# Reading an antibody interface with a Roseobacter lipocalin-domain protein

Our target is a lipocalin/cytosolic fatty-acid binding domain-containing protein from Roseobacter: MKRLARGLALFLLAACASESVPGFRDTSVPITATTRFSPQSFSGRWQVIAAYPSALFPSCAGQQWFADLDAEPAQLTVRCGSSGVYEVPVAVDARGVLQLESAELNRPARAFWVMWMDEEARTAVVGTPGGELGWILNRDRALRPDRLEAAREIMAFNGYDVTRLQRAEP

Our starting binder is an antibody Fv, with heavy and light variable domains: VH: QVQLVQSGAEVKKPGASVKVSCKASGYTFTSHIIQWVRQAPGQGLEWMGEINPYSGSTEYTENFKDRVTMTRDTSTSTVYMELSSLRSEDTAVYYCAREAVSRTPSAYFDVWGQGTLVTVSS VL: DIQMTQSPSSLSASVGDRVTITCGASENIENDLNWYQQKPGKAPKLLIYGADNLEDGVPSRFSGSGSGTDFTLTISSLQPEDFATYYCQNIYDKPYTFGQGTKVEIK

This is the structural model for those sequences.
């Protein structure tokens, strides 16, 4: 009786721990990649305007992405304000998916899909198939409210719960 | 060797327009934003605006937005800056510069054209 | 707009002197500050990017420091070829404003 009850409690705690990686999207909705993506259109500097909170990737005020996708190898570097740097070796596949070679993420979270980019290549929406991560990126620190709403609608179209999306702190 | 080569000096009358070209070579033209900066004689550097050669998207400072037009031709790897309704205070050297990013990471203007002197006098 | 204020506006120094130029930003620009050198009749040349990173091919006597609003360019031992005007630049947010420049003259 006591040993079975202790074993059951231990099993429940272990099961809870192993089941908890929250996702922010309905994975029954297909994730899509934009045909506007190319190494050229995505290269350069991006400001993080909004992101889903996750322990799987750097989260910080003033986050910027620096993409050099013409480099050999292609590179993505993430900066957190004035001090934090996260180098992310990447490969770009034929679908426009950024395959991250970092060991810091589990395999499902290593595929960054550029789901949308506006025709001026000034705003982009990035997600992962499992929905563990997601971002709205802009070339400028300011993004017009109507463009932000359009980007949120794209996230929703790809199955994300946009009520959980957080505006990035400057 | 990454290069930006600009068109030659121009002399214009007040009220005219000038179109300065900036031809890029030695890199993937559409991967880097091109910046425009001017410098009046004996003065400092003034940022005018930028063009994304991939999309043609532009952004200009308030001082110039009503008079400047930036365009590009991807077939010749060339950007253009046109300034209209010229005044004597528009006499300056006009520079194009390439924006790049680094791994450490930063953004900066790593390669500059040689400059184009535009003189506005009656 | 972010205003960049350099000090001094000009200076004269002897070969071998340590030269310090300051640049103040009107608001926090993190490390998004670049330094350029411009010699008479030439285009600006990148020296320092991201406040403290030396561009390839720039002599090690040049260094940058600072973050936030207060930045410094240092030339540890001034050489005759360092006669130039030096500019800091905000790359944090548009417009990408420059300081007024600091003219360095060699005696």
């Amino acid at each position: 009786m006591k040993r079975l009850a202790r074993g059951l409690a231990l099993f429940l705690l272990a099961a809870c721990a192993s089941e908890s990686v929250p996702g922010f999207r309905d994975t029954s909705v297909p994730i899509t990649a934009t045909t506007r993506f190319s190494p050229q259109s995505f290269s350069g500097r991006w400001q993080v305007i909004a992101a889903y909170p996750s322990a799987l990737f750097p989260s910080c005020a003033g986050q910027q992405w620096f993409a050099d996708l013409d480099a050999e190898p292609a590179q993505l570097t993430v900066r957190c304000g004035s001090s934090g740097v996260y180098e992310v070796p990447v490969a770009v596949d034929a679908r426009g998916v950024l395959q991250l070679e970092s060991a810091e993420l589990n395999r499902p979270a290593r595929a960054f899909w550029v789901m949308w980019m506006d025709e001026e290549a000034r705003t982009a929406v990035v997600g992962t198939p499992g929905g563990e991560l997601g971002w709205i990126l802009n070339r400028d620190r300011a993004l017009r409210p109507d463009r932000l709403e359009a980007a949120r609608e794209i996230m929703a179209f790809n199955g994300y719960d946009v009520t959980r999306l957080q505006r990035a702190e400057p | 060797q990454v290069q930006l080569v600009q068109s030659g000096a121009e002399v214009k009358k007040p009220g005219a327009s000038v179109k300065v070209s900036c031809k890029a070579s030695g890199y993937t033209f559409t991967s880097h934003i091109i910046q425009w900066v001017r410098q009046a004689p004996g003065q400092g550097l003034e940022w005018m605006g930028e063009i994304n050669p991939y999309s043609g998207s532009t952004e200009y400072t308030e001082n110039f937005k009503d008079r400047v037009t930036m365009t590009r031709d991807t077939s010749t790897s060339t950007v253009y800056m046109e300034l209209s309704s010229l005044r004597s205070e528009d006499t300056a050297v006009y520079y194009c510069a390439r924006e790049a990013v680094s791994r450490t990471p930063s953004a900066y203007f790593d390669v500059w054209g040689q400059g184009t002197l535009v003189t506005v006098s009656s | 707009d972010i205003q960049m204020t350099q000090s001094p506006s000009s200076l004269s120094a002897s070969v071998g002197d340590r030269v310090t130029i300051t640049c103040g930003a009107s608001e926090n620009i993190e490390n998004d500050l670049n330094w350029y050198q411009q010699k008479p009749g030439k285009a600006p040349k990148l020296l320092i990017y991201g406040a403290d990173n030396l561009e390839d091919g720039v002599p090690s006597r040049f260094s940058g420091s600072g973050s936030g609003t207060d930045f410094t360019l240092t030339i540890s031992s001034l050489q005759p070829e360092d006669f130039a005007t030096y500019y800091c630049q905000n790359i944090y947010d548009k417009p990408y404003t420059f300081g007024q420049g600091t003219k360095v003259e060699i005696k």

The site runs from helical Gln40 and Ser41, across strands bearing Arg45, Phe66 and Arg79, to loops carrying Glu120, Arg122, Asp140 and Arg141. Numbering is sequential along each chain, with no antibody scheme applied. Binder residues are labelled heavy or light, and unlabelled residues belong to the target.

Every structure and binding outcome here is computed, not measured. We compare each candidate with the parent sequence, meaning the best design so far.

## 1. Light I91L

In complex with the target, light I91L is predicted to enhance affinity. This CDR-L3 position hydrogen-bonds to Arg45 through its backbone, both before and after the mutation. Some distance away, heavy Arg103 gains a salt bridge with Glu87. Leucine's different branching may let the loops settle differently, but the local contacts don't explain the gain. We carry the mutation forward.

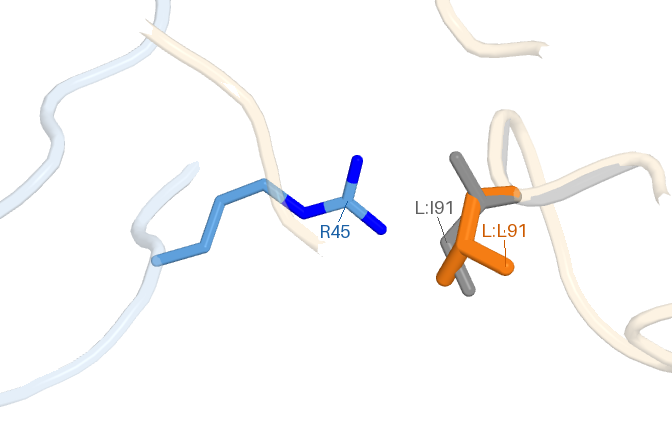
Light I91L beside Arg45, with the old side chain in gray, the new one in orange and target residues in blue. Each close-up shows one of several predicted models, with close polar atoms joined by dashes; the text follows the consensus of the predictions, so the two can differ.

## 2. Heavy A107I

Heavy A107I is predicted to be about neutral. In CDR-H3, the alanine rests against Arg45, and the longer isoleucine reaches Phe66 as well. Heavy Val101 also picks up Asp68, but light Asp32 loses its salt bridge with Arg141. The gains and the loss may cancel, and we keep the parent sequence.

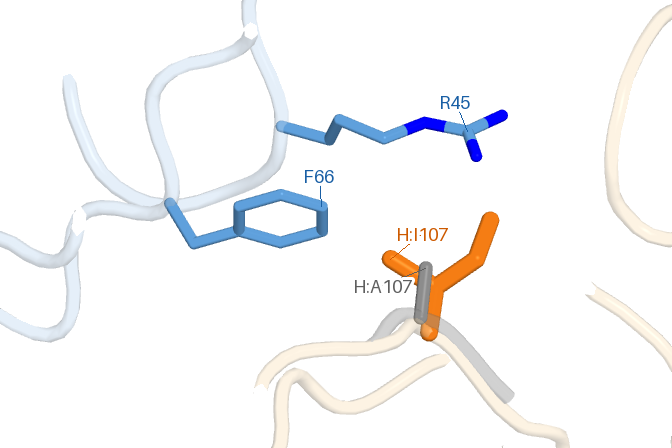
Heavy A107I with Arg45 and Phe66.

## 3. Heavy T30A and S55F

With heavy T30A and S55F, the modelled binding is far weaker than the parent's. The CDR-H1 alanine sits more snugly against Gln40 than the threonine does. In CDR-H2, phenylalanine spreads over Glu119, Glu120 and Ala121, but gives up the serine's hydrogen bond to the Glu120 backbone.

Heavy Tyr54 gains a hydrogen bond to Ser38, while heavy Arg103 loses its bridge to Glu87. A greasy ring seems a poor match for an acidic loop, though we can't separate the mutations. Both are dropped.

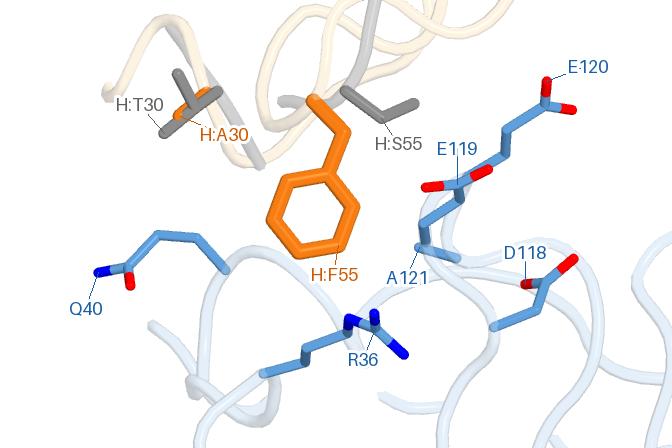
Heavy T30A and S55F near Gln40, Glu119, Glu120 and Ala121.

## 4. Heavy S57D

As long as heavy S57D is included, we expect the binder to underperform the parent by a wide margin. The CDR-H2 serine lies against both Glu120 and Arg122. With aspartate, the complex can't be placed reliably, so we have no new contacts to read. Repulsion from Glu120 is a plausible cause, and the serine stays.

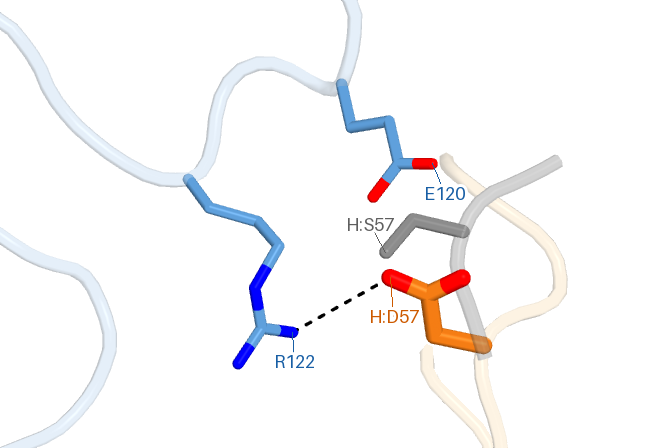
Heavy S57D with Glu120 and Arg122.

## 5. Heavy H32K, I33Y and A107I

Together, heavy H32K, I33Y and A107I are predicted to raise affinity. Neither original CDR-H1 residue has a lasting contact with the target. Now heavy Lys32 forms a salt bridge with Asp68, and heavy Tyr33 brushes Ala121 and Arg139. Heavy Ile107 again covers Arg45 and Phe66, and heavy Val101 again reaches Asp68.

Since A107I is about neutral alone, the CDR-H1 pair probably contributes, perhaps through the new charge pairing or in concert with the isoleucine. All three enter the parent sequence.

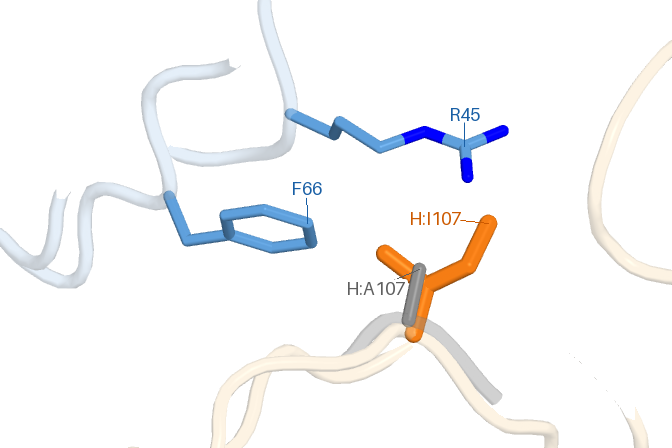
Heavy A107I, one of this candidate's mutations, with Arg45 and Phe66.

## 6. Heavy S106A, light L33V and light K94T

Combining heavy S106A with light L33V and K94T gives a much worse predicted binder. Heavy position 106 only skims the target with either residue, and light position 33 makes no persistent contact. In CDR-L3, threonine removes the lysine's uncomfortable approach to Arg122, but also its salt bridge with Asp140.

Heavy Arg103 gains a hydrogen bond to Gln75, while hydrogen bonds disappear from heavy Ser57 to Arg122, the heavy Pro105 backbone to Arr79's side of the sheet, and the light Tyr92 backbone to Arg141. The lost bridge is a reasonable suspect, though it isn't isolated. We keep none of these mutations.

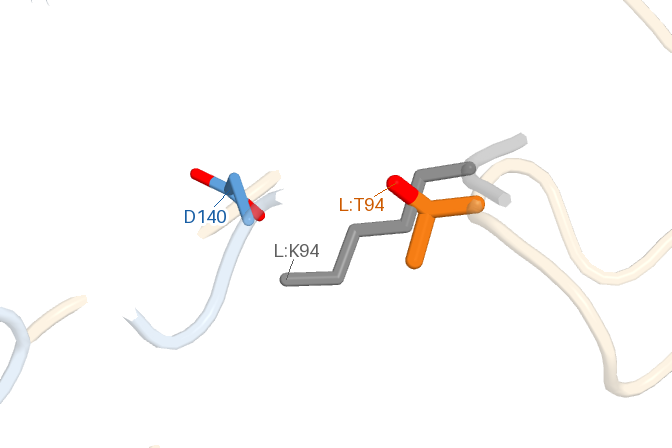
Light K94T with Asp140.

## 7. Heavy N52F and Y108K

The variant with heavy N52F and Y108K is computed to bind more strongly than the parent. In CDR-H2, the asparagine hardly reaches Glu120 and Ala121, whereas phenylalanine settles against Ser41 and Ala121. Those small side chains may leave room for a ring to bury itself.

Heavy position 108, in CDR-H3, has no stable target contact as tyrosine or lysine. That makes the phenylalanine easier to explain, but we can't exclude an indirect effect of the lysine. Both go forward.

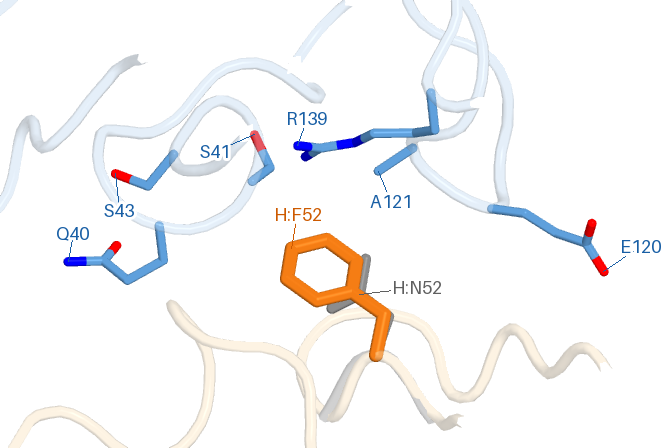
Heavy N52F among Gln40, Ser41, Glu120, Ala121 and Arg139.

## 8. Heavy S31A, V101Y and R103S

With heavy S31A, V101Y and R103S, we expect the binder to fall short of the parent. The alanine stays against Gln40 but can't hydrogen-bond to Asp70. In CDR-H3, the tyrosine keeps the valine's contacts with Gly44 and Phe66, and adds Arg45, including a hydrogen bond to its backbone. The short serine gives up the arginine's Gln75 contact and Glu87 salt bridge.

Heavy Thr28 now bonds to Asp70, and heavy Tyr33 and heavy Glu50 engage Arg45. However, heavy Thr30 leaves Gln40, and heavy Phe52 leaves Ser41 and Ala121. Any of the mutations could be responsible, and the parent stands.

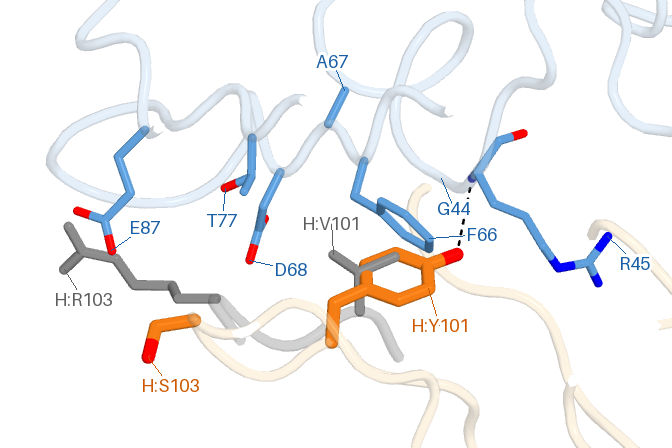
Heavy V101Y and R103S with Gly44, Arg45, Phe66, Thr77 and Glu87.

## 9. Heavy V101Y

On its own, heavy V101Y is predicted to reduce affinity. The ring again adds contact with Arg45 and a hydrogen bond to its backbone. Heavy Tyr33 moves against Arg45, heavy Glu50 forms a salt bridge with it, and heavy Phe52 meets Arg139.

Now look at the cost. Heavy Ile107 and the light Leu91 backbone both lose Arg45, and light Tyr92 loses a hydrogen bond to Arg141. The ring appears to disrupt an arrangement that already fits, so we keep valine.

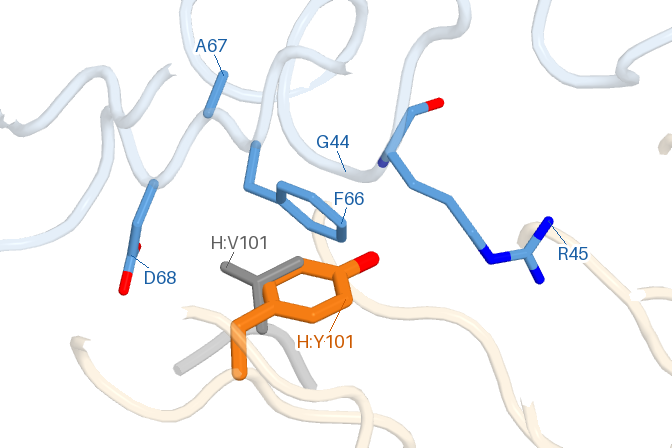
Heavy V101Y with Gly44, Arg45, Phe66 and Asp68.

## 10. Heavy F52M and S55G

Heavy F52M with S55G makes a worse binder in the prediction. Methionine loses the ring's seat on Ser41 and Ala121, and only grazes Gln40 and Arg139. Glycine has no hydroxyl, so the hydrogen bond to the Glu120 backbone goes. Heavy Thr30 also slips off Gln40. Either mutation could loosen CDR-H2, and neither is retained.

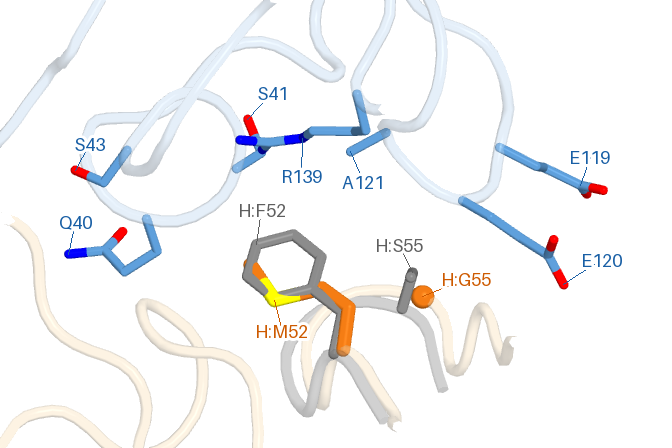
Heavy F52M and S55G near Ser41, Glu120, Ala121 and Arg139.

## 11. Heavy S57R and S106I

The heavy S57R and S106I variant is modelled to bind less strongly than the parent. Arginine makes a salt bridge with Glu120, but replaces the serine's hydrogen bond to Arg122 with a like-charge encounter. The isoleucine, like the serine before it, merely brushes Phe66 and Arg79. Hydrogen bonds from the heavy Pro105 backbone to Arg79 and from light Tyr92 to Arg141 are lost.

Recall the aspartate at heavy position 57. Between Glu120 and Arg122, either charge finds a repelling neighbor, which could explain both results, although S106I may contribute here. We discard the pair.

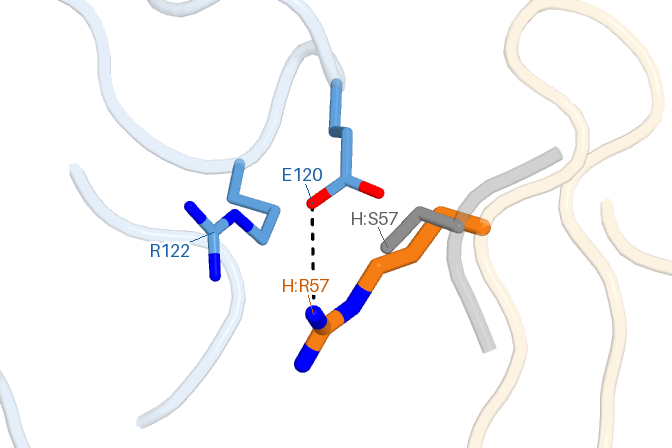
Heavy S57R with Glu120 and Arg122.

## 12. Heavy T58V

With heavy T58V, we expect the binder to track the parent closely. This CDR-H2 threonine is only just within reach of Arg122, and the similarly sized valine makes no regular contact. The hydroxyl seems to matter little, and the parent is unchanged.

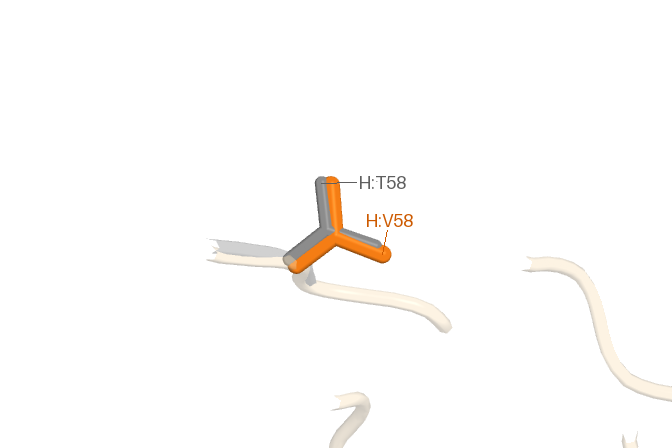
Heavy T58V, with no target residue close enough to be drawn.

## 13. Heavy R103Y, light E30Y and light D32H

Heavy R103Y with light E30Y and D32H is predicted to cut affinity sharply. Heavy Tyr103 keeps Gln75 but loses the salt bridge to Glu87. In CDR-L1, both acidic residues give up their bridges to Arg79. Light Tyr30 leaves Gly81 and just skims Ser82, while light His32 hydrogen-bonds to Gln64 and Arg79.

We see the same new contacts from heavy Tyr33, heavy Glu50 and heavy Phe52 as in candidate 9. Heavy Thr28 loses Gln40, and the backbone bonds from heavy Pro105 to Arg79 and light Leu91 to Arg45 break. Lost charge pairing is a likely explanation, though we can't apportion it. We stay with the parent.

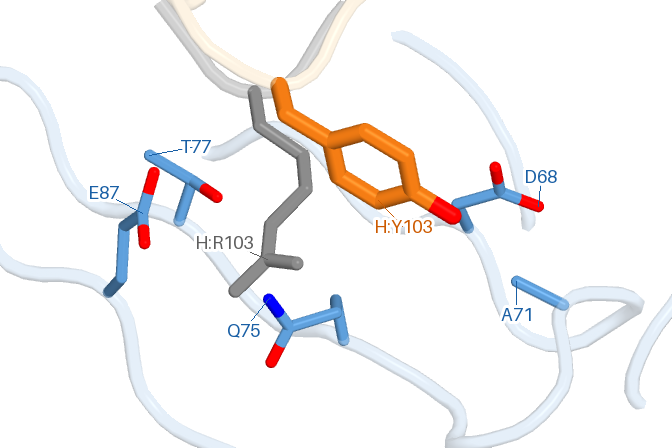
Heavy R103Y near Gln75, Thr77 and Glu87.

## 14. Heavy T28Q, E59Y and V101H

The candidate carrying heavy T28Q, E59Y and V101H is a weaker predicted binder. The CDR-H1 glutamine preserves the threonine's contacts with Gln40 and Asp70. The CDR-H2 tyrosine escapes the glutamate's like-charge approach to Asp140, but forfeits its salt bridge with Arg122. The histidine keeps Phe66 and trades Gly44 for Asp68.

As with V101Y, heavy Tyr33 and heavy Glu50 engage Arg45 and heavy Phe52 meets Arg139, while light Leu91 and light Tyr92 each lose a hydrogen bond. The ring, the missing bridge or both may be at fault. Nothing carries forward.

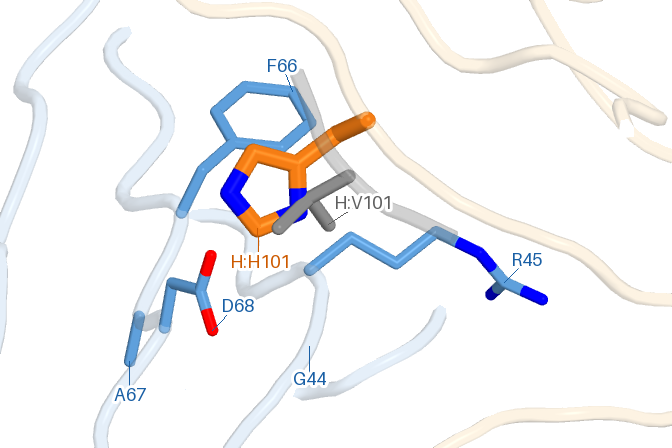
Heavy V101H with Gly44, Arg45, Phe66 and Asp68.

## 15. Heavy V101I

Heavy V101I is computed to bind about as strongly as the parent. Isoleucine lies against Gly44 and Phe66 just as valine does. The position seems to accept a slightly larger branched side chain without rewarding it, so valine remains.

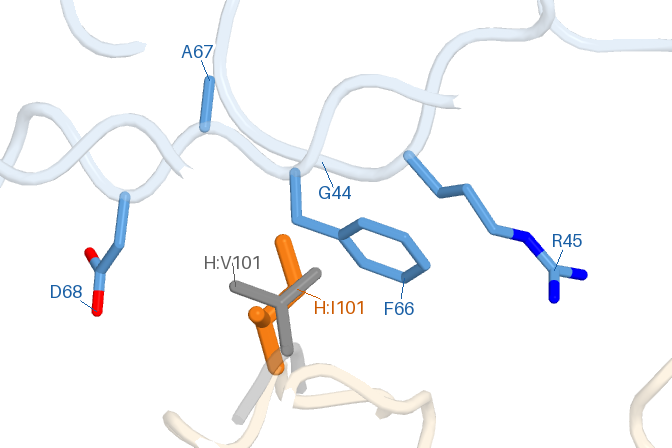
Heavy V101I with Gly44, Arg45, Phe66 and Asp68.

## What this target wants

Our best design is candidate 7, carrying light I91L and heavy H32K, I33Y, N52F, A107I and Y108K. It is predicted to bind far better than the start, with a confidently modelled interface.

Its sequence is: VH: QVQLVQSGAEVKKPGASVKVSCKASGYTFTSKYIQWVRQAPGQGLEWMGEIFPYSGSTEYTENFKDRVTMTRDTSTSTVYMELSSLRSEDTAVYYCAREAVSRTPSIKFDVWGQGTLVTVSS VL: DIQMTQSPSSLSASVGDRVTITCGASENIENDLNWYQQKPGKAPKLLIYGADNLEDGVPSRFSGSGSGTDFTLTISSLQPEDFATYYCQNLYDKPYTFGQGTKVEIK

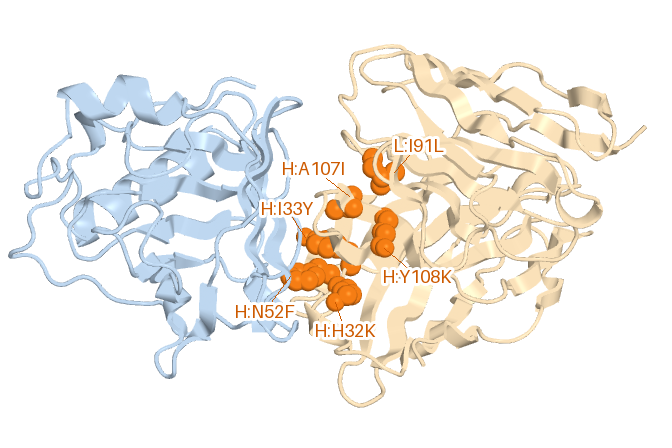
The whole final complex, with the target in pale blue, the binder in pale orange and side chains that differ from the start as orange spheres.

The predictions favor compact, nonpolar side chains around Phe66: valine or isoleucine at heavy 101, alongside heavy Pro105 and heavy Ile107. At light 91, whose backbone holds Arg45, they prefer leucine to isoleucine. They also favor designs with phenylalanine at heavy 52, against Ser41 and Ala121, though that mutation is never tested alone. The same caution applies to heavy Lys32, heavy Tyr33 and heavy Lys108, none of which keeps a firm target contact in the final model.

Around this center, the favored designs match charges. Light Glu30 and light Asp32 face Arg79, heavy Glu59 faces Arg122, heavy Arg103 faces Glu87, and light Lys94 faces Asp140. Small hydroxyl side chains at heavy 31, 55 and 57 supply hydrogen bonds to Asp70, the Glu120 backbone and Arg122. Light Tyr92 and light Tyr96 do the same for Arg141 and Arg45. Most of the evidence for keeping these comes from grouped mutations or from the contacts alone.

The predictions argue against a charge at heavy 57, a ring at heavy 101, and combinations that remove the serine at heavy 55 or strip away those salt bridges. Above all, they favor added contact that leaves the existing polar network intact.